# Side-chain replacements in a minibinder against a phosphatase domain protein

The target was a phosphotyrosine protein phosphatase I domain-containing protein from Alteromonadales.

Target sequence: MNILFLCTSNLNRCKTAEDHFAVKDPLRVYRSAGLSEKECKRNSTTLCSEELLEWADVVFVMEDEHVRRIEQYTGQRFLDKVINLNIPDVYQYGESALIEQLEKRRQAMQFEELFARIESQSSARAALRLFEVSATELAETYQSGSEELAVTFKPSLTEKQS

Starting minibinder: NAEIEELERIIKRAEELLEGAEQNLKMEEAKGDPENAELIARLKTQRSQAMRAKKIAKAEYEAAVQ

The predicted pose of the binder on its target:
């Protein structure tokens, strides 16, 4: 299973995520890239490509602007596998506070359950789980921004089937 | 046929999610606020994810009943 982390420059947030999770979960494939050609060239880092987006089974981004940039360049083709971790650009590579935030997102979004459903080839359940993880993050972000969505998705209680 | 019953539940859930996602997008687009461009992109993502879930679940259901 192939996981891609994206940020602007591929220096700190997404590179830390790749390295951290590759050590913690060596049976899955983790990669990272940047969304800014200018920043990736300046820093000799990896620029995201359509090939990388196709390779990924799940794409994690760090901010809402990253979702917008993916849409700008590729339309809606890849948006169905994008999840925003909502981690601000205030950390250095490998900083313990950044790793703590990444672990909080891993736990809150239940990465292992999401990845296991994708790997079990129950594509319908995996698609629902990805929606629920992303919708929960959006609802939390929207509430903290003092805005109101017309519809808030209650957890489907998908864990009841267990 | 527990798989078929589970797929039926998933289809129903995906349809509910798609309806809600479309309503959120319509309501936010109706505001016409250019400052909400990032939220609009997130709501389009939400719609796309619900559409994909529905499409996949229906395809798996059809395969399972044949």
């Amino acid at each position: 299973m192939n996981i891609l982390f994206l940020c602007t420059s591929n220096l700190n947030r997404c590179k830390t995520a790749e390295d951290h999770f590759a050590v913690k979960d060596p049976l899955r494939v983790y990669r990272s890239a940047g969304l800014s050609e200018k920043e990736c060239k300046r820093n000799s880092t990896t620029l995201c490509s359509e090939e990388l987006l196709e390779w990924a089974d799940v794409v994690f981004v760090m901010e809402d602007e990253h979702v917008r940039r993916i849409e700008q360049y590729t339309g809606q083709r890849f948006l169905d596998k994008v999840i925003n971790l909502n981690i601000p650009d205030v950390y250095q590579y490998g900083e313990s506070a950044l790793i703590e935030q990444l672990e909080k997102r891993r736990q809150a979004m239940q990465f292992e359950e999401l990845f296991a459903r994708i790997e079990s080839q129950s594509s319908a359940r995996a698609a629902l789980r990805l929606f629920e993880v992303s919708a929960t993050e959006l609802a939390e972000t929207y509430q903290s921004g003092s805005e109101e969505l017309a519809v808030t998705f209650k957890p489907s209680l998908t864990e009841k089937q267990s | 046929n527990a798989e078929i019953e589970e797929l039926e539940r998933i289809i129903k859930r995906a349809e509910e999610l798609l309806e809600g996602a479309e309503q959120n997008l319509k309501m936010e687009e109706a505001k016409g606020d250019p400052e909400n461009a990032e939220l609009i992109a997130r709501l389009k993502t939400q719609r796309s994810q619900a559409m994909r879930a529905k499409k996949i679940a229906k395809a798996e259901y059809e395969a399972a009943v044949q």

All structures and binding outcomes below were predicted by computation rather than measured.

## Step 1: E to L at position 60

The first replacement put leucine in place of E60, in the binder's second helix. What E60 touched was unknown, because the starting design could not be placed reliably on the target. The predicted consequence for binding was impairment. The variant had no dependable placement either, so contacts offered no explanation.

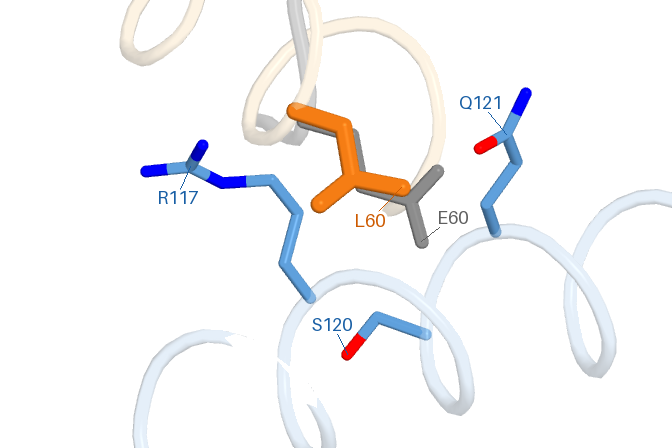
Overlay of E to L at position 60 near target R117, S120 and Q121, with the old side chain gray, the new one orange and target residues blue. Here and below, any dashes link polar atoms that lie close in one sampled model; the description keeps to bonds found in a majority of the models.

## Step 2: E to I at position 60

The same glutamate became isoleucine, a branched hydrophobic residue. This variant was expected to fall short of the working design, still the starting sequence. Its docking remained uncertain, but both results suggested that hydrophobicity here was not enough to establish an interface.

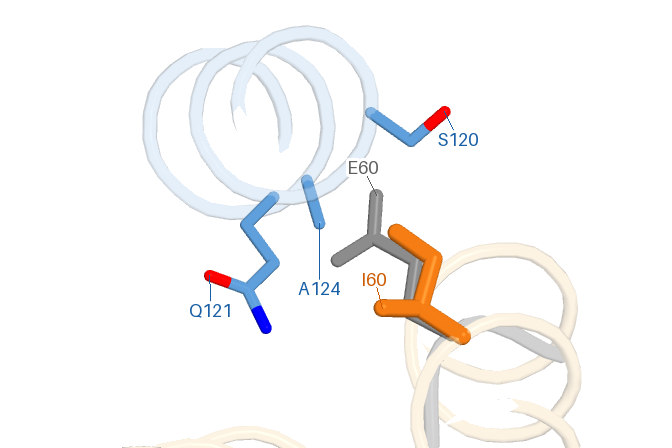
Overlay of E to I at position 60 near target S120, Q121 and A124.

## Step 3: A to I at position 50

Binder A50, with no known partners, was enlarged to isoleucine. Given this replacement, the binder was predicted to bind worse. No trustworthy arrangement emerged to show whether the extra bulk was responsible.

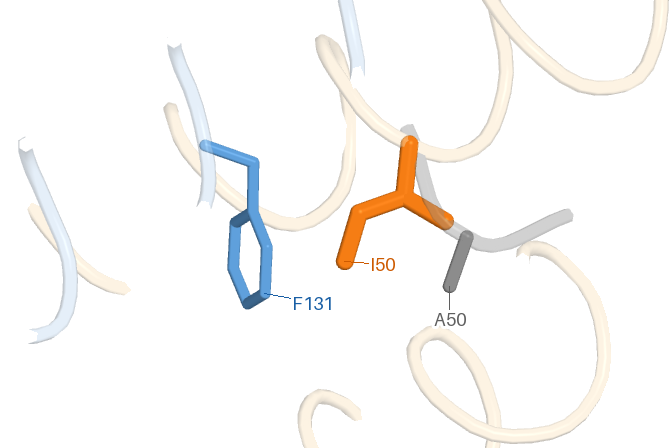
A to I at position 50, beside target F131.

## Step 4: A to M at position 21

In the binder's first helix, A21, also without assignable contacts, became a long, flexible methionine. With it, the binder was expected to bind less tightly. The complex was again too uncertain to interpret.

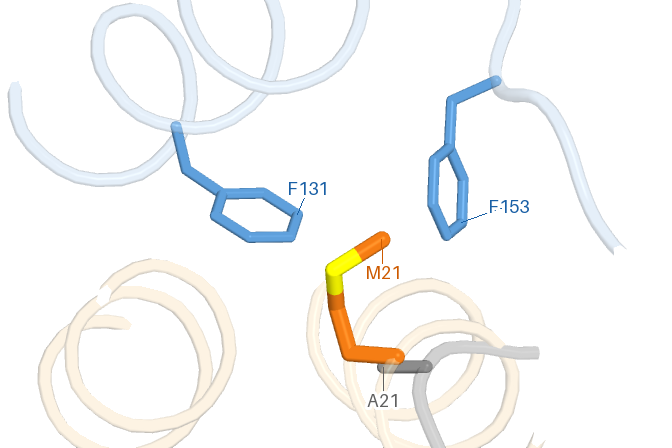
A to M at position 21, with target F131 and F153.

## Step 5: E to D at position 28

Binder E28, whose partners were likewise unresolved, was shortened to aspartate while keeping its charge. The computed verdict was worsened binding. There were no reliable contacts to explain it, and the starting sequence remained the working design.

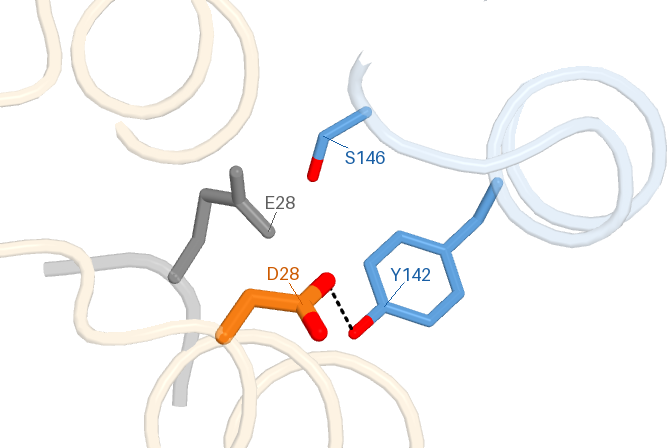
Overlay of E to D at position 28 near target Y142 and S146.

## Step 6: E to D at position 38 and K to Q at position 44

Two replacements came together in the binder's second helix, shortening an acid and removing a positive charge. Neither old residue had established contacts. The calculations indicated that the pair favored complex formation, and it entered the working design.

The binder now had a credible position on the target. Its D38 hydrogen-bonded to target N86. Its Q44 lay against target D64 and V67, with hydrogen bonds to N84 and the backbone of D64. Glutamine can both donate and accept hydrogen bonds, which may have suited this polar patch, but neither replacement was tested alone.

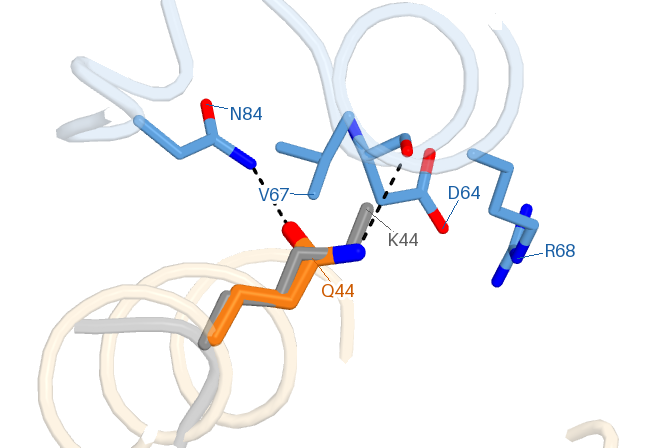
Overlay of K to Q at position 44 near target D64, V67, R68 and N84.

## Step 7: Q to N at position 46

Binder Q46, which rested against target F131 and L138, was shortened to asparagine. What followed in the prediction was severe impairment, and Q46 stayed. The variant no longer docked reliably. Glutamine's extra methylene probably helped it reach and cover those hydrophobic side chains.

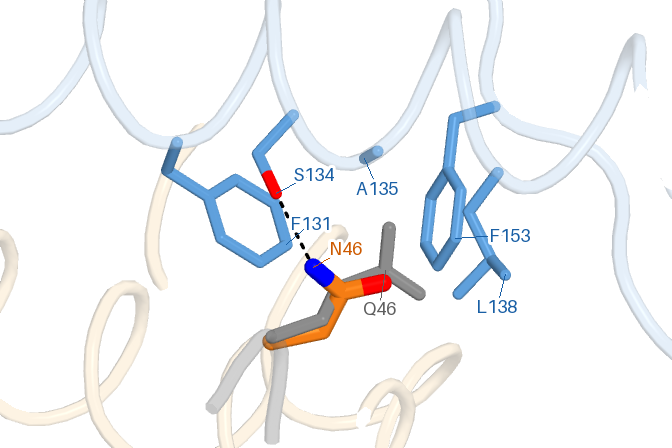
Q to N at position 46, with target F131, S134, A135 and L138.

## Step 8: A to L at position 41

Binder A41, in contact with target N84 and N86, became leucine. The variant was expected to bind less well than the working design and was set aside. Its placement became uncertain, possibly because a spot that fitted a methyl group had little room for leucine.

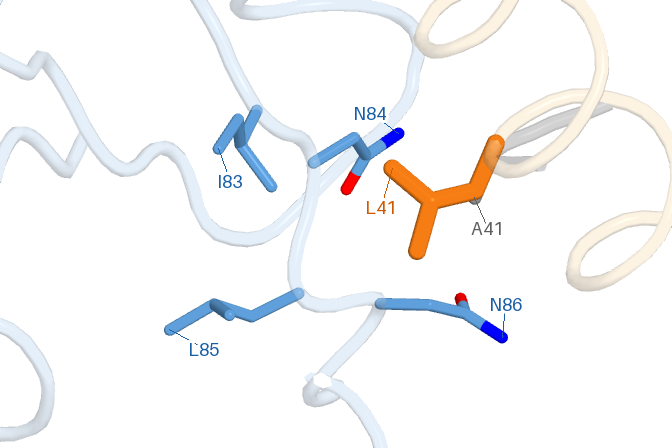
Overlay of A to L at position 41 near target I83, N84, L85 and N86.

## Step 9: Q to L at position 49

Leucine replaced binder Q49, which had touched target F131 and hydrogen-bonded to S134. Given this change, the binder was predicted to bind far better, and L49 was carried forward.

The leucine settled against target L114 and R117. Burying a nonpolar side chain there plausibly outweighed the lost hydrogen bond. The wider interface shifted too. Binder D38 met target A108, while binder E29 lost its salt bridge to target R68, binder L39 its backbone hydrogen bond to target Y142, and binder I40 its contact with target D64. The predicted gain came even though binder E28 and E29 now lay near like charges, target E147 and D64 respectively.

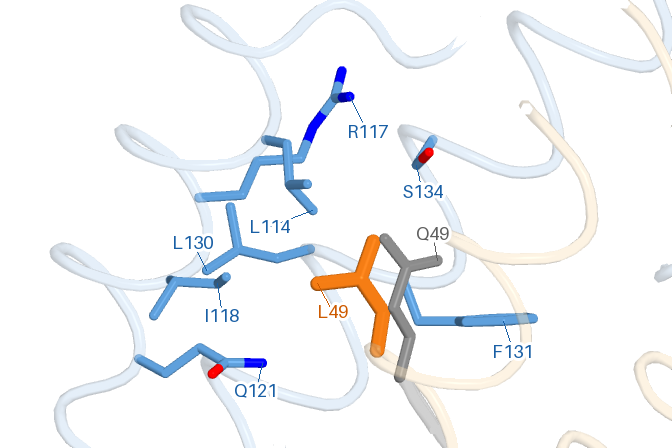
Q to L at position 49, with target L114, R117, F131 and S134.

## Step 10: Q to N at position 46 and S to V at position 48

Asparagine was tried again at binder position 46, this time with valine at 48. Q46 had contacted target F131, S134, A135 and L138, hydrogen-bonding to S134. Binder S48 had touched target I83 and hydrogen-bonded to the backbone of D80. With both replacements, the binder was expected to bind less tightly, so neither was kept.

Binder N46 retained all its predecessor's partners except target A135. Binder V48 still touched target I83 but had no hydroxyl for the backbone bond. Among other shifts, binder A21 gained contact with target F131, while binder R52 lost its bond to the target D57 backbone. Shorter reach and lost hydrogen bonds could both have contributed.

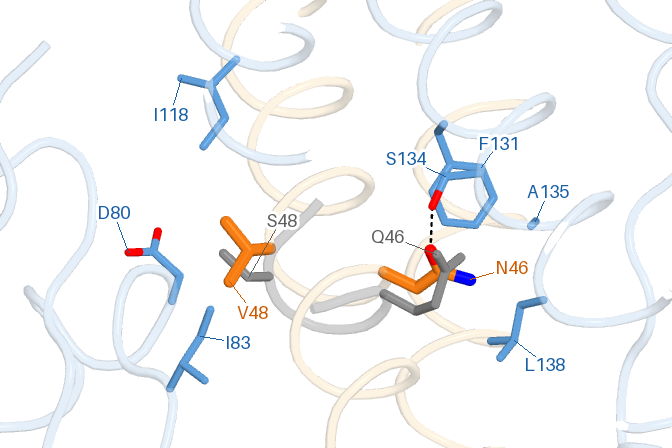
Q to N at position 46 and S to V at position 48, with target D80, I83, F131, S134 and L138.

## Step 11: K to H at position 31

Binder K31, which formed a salt bridge with target E147, became histidine. The computed verdict was steady binding, and the working design kept lysine. H31 found no lasting partner, but binder E28 also ceased to sit near the like charge of target E147. The effects may have offset each other, or the bridge may have been worth little.

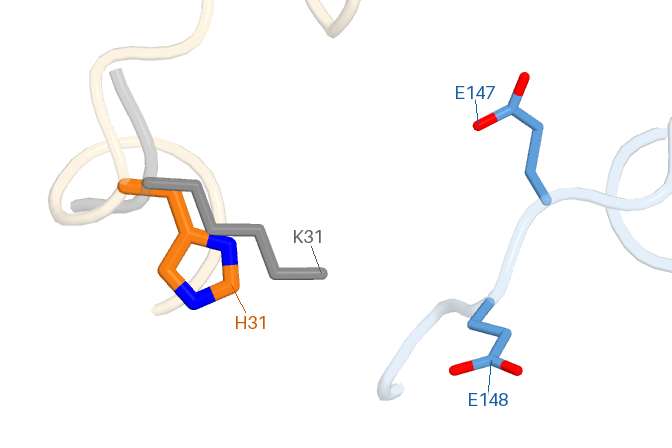
K to H at position 31, with target E147 and E148.

## Step 12: L to G at position 39 and L to K at position 49

Two binder leucines were replaced: L39, which lay against target Y142 and L149, and L49, against target L114 and R117. The calculations indicated that the pair strongly disfavored complex formation, so both leucines stayed.

No dependable docking remained. Glycine removes packing surface and tends to destabilize helices, while lysine would have brought a positive charge toward target R117. Either or both could have caused the decline.

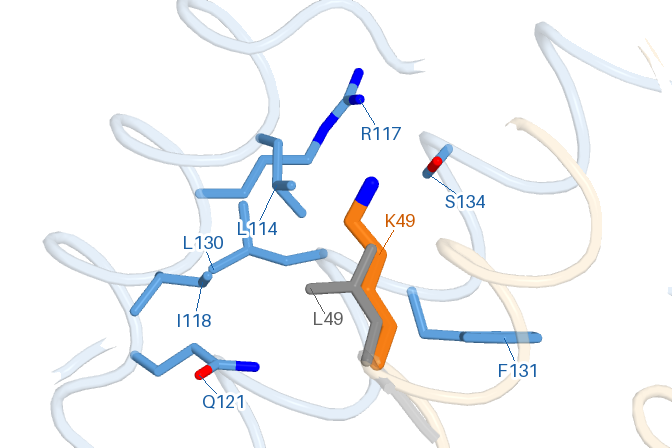
Overlay of L to K at position 49 near target L114, R117 and I118.

## Step 13: N to V at position 36 and A to V at position 41

Valine replaced both binder N36, which hydrogen-bonded to target E147, and binder A41, which by now touched target M109. The modelled result was impaired binding, and the pair was dropped.

Binder V36 made no persistent contact, while V41 touched target R105 as well as M109. The lost hydrogen bond may have mattered. Crowding at position 41 would also fit the earlier leucine result, but this step could not separate the two.

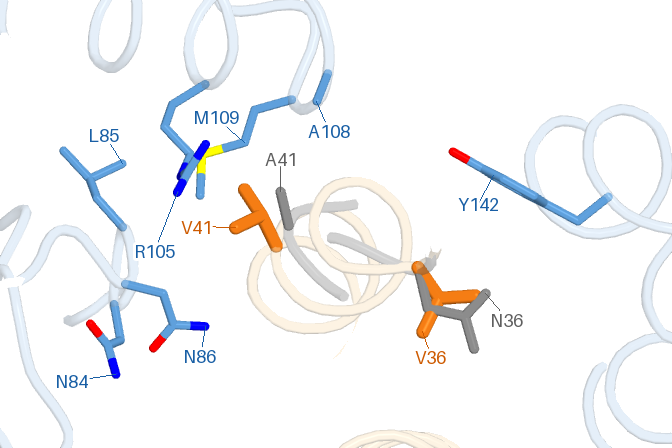
A to V at position 41 and N to V at position 36, with target N84, R105, M109 and Y142.

## Step 14: E to A at position 35

Binder E35, which had no regular partner on the target, was trimmed to alanine. The variant was expected to roughly equal the working design and was not adopted. A35 was similarly unengaged, and only contacts of binder I10 and L17 shifted. The position probably lay outside the interface.

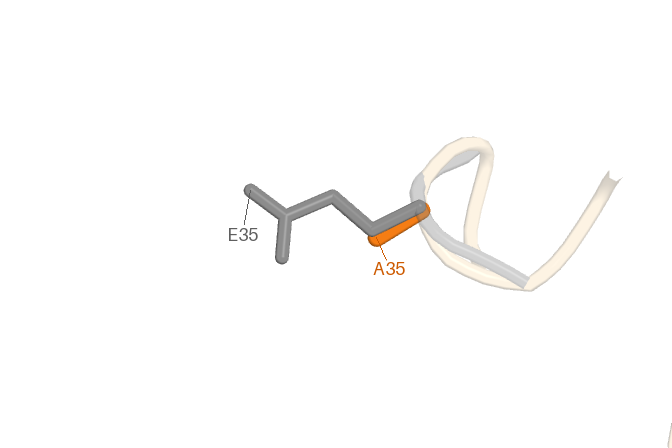
E to A at position 35, with no target residue near enough to draw.

## Step 15: A to L at position 53

Binder A53, which touched target A127, was enlarged to leucine. Given this replacement, the binder was predicted to bind better, and L53 joined the working design.

Leucine kept that contact and also reached target L128, probably covering this hydrophobic surface more fully. Binder R13 and L17 lost their contacts with target L128, and R13 its salt bridge to target E132. Meanwhile, binder R42 gained contact with target Y142, and binder Q46 a hydrogen bond to the target F131 backbone.

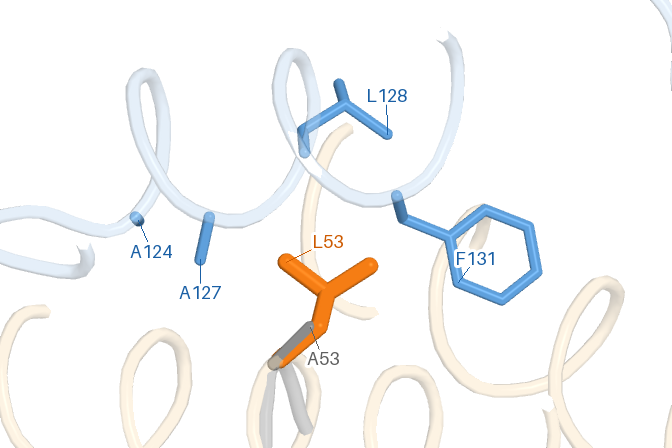
A to L at position 53, with target A124, A127, L128 and F131.

## Step 16: N to H at position 36

Histidine replaced binder N36, which no longer held a consistent target contact. With it, the binder was expected to bind about as tightly, and asparagine stayed. H36 leaned on target E147, but that contact apparently added little.

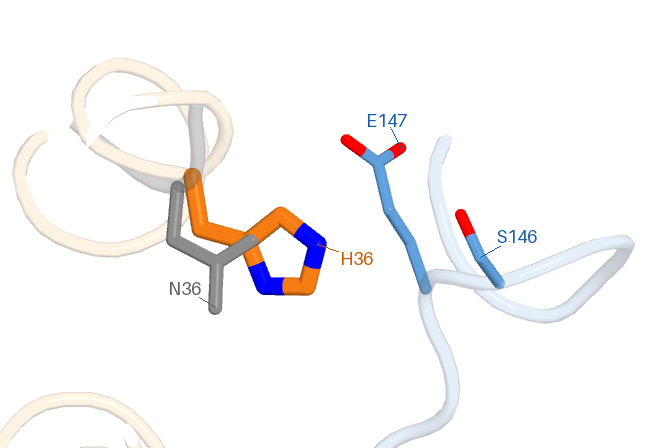
N to H at position 36, with target S146 and E147.

## Step 17: R to P at position 52

Proline replaced binder R52, which hydrogen-bonded to the backbones of target D57 and D80 and lay against D80 and I118. The computed verdict was greatly worsened binding, so R52 was retained. The variant could not be placed with confidence. Proline lacks arginine's reach and hydrogen-bond donors, and it probably also distorted the binding helix.

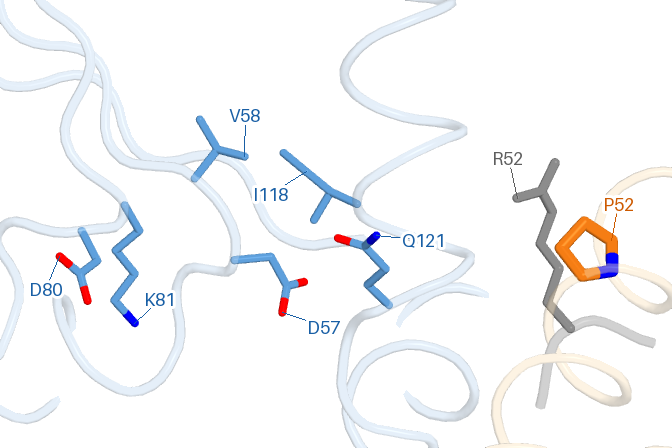
R to P at position 52, with target D57, D80 and I118.

## The resulting design and what the target favored

The best design overall came from step 15 and was predicted to bind far better than the start. It carried E to D at position 38, K to Q at position 44, Q to L at position 49 and A to L at position 53.

Final sequence: NAEIEELERIIKRAEELLEGAEQNLKMEEAKGDPENADLIARLQTQRSLAMRLKKIAKAEYEAAVQ

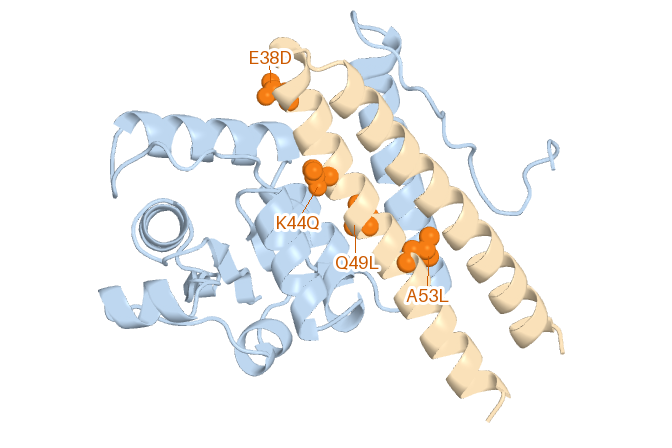
The final complex, with the target pale blue, the binder pale orange and side chains that differ from the start as orange spheres.

The predictions favored an interface carried mainly by the binder's second helix. The clearest preferences were for leucine at position 49, against target L114, and at position 53, against target A127 and L128. Binder D38 and Q44 were favored as a pair and ended up against target A108 and target N84 and M109, respectively.

The predictions also favored keeping polar side chains that both packed and hydrogen-bonded: binder Q46 along target F131, S134 and L138, and binder R52 at target D57 and D80. Support for serine at binder position 48 and leucine at 39 was less direct, since each was changed only alongside another residue. The replacements tried singly at binder positions 31, 35 and 36 made little predicted difference.

The changes the predictions disfavored included a bulkier residue at binder position 41, a shorter one at 46, proline at 52, and glycine at 39 combined with lysine at 49. Larger or more hydrophobic side chains at 21, 50 and 60 also fared worse, though only the poorly docked starting design was tested with them. Added hydrophobic surface appeared to help where it had both a nonpolar partner and room to fit.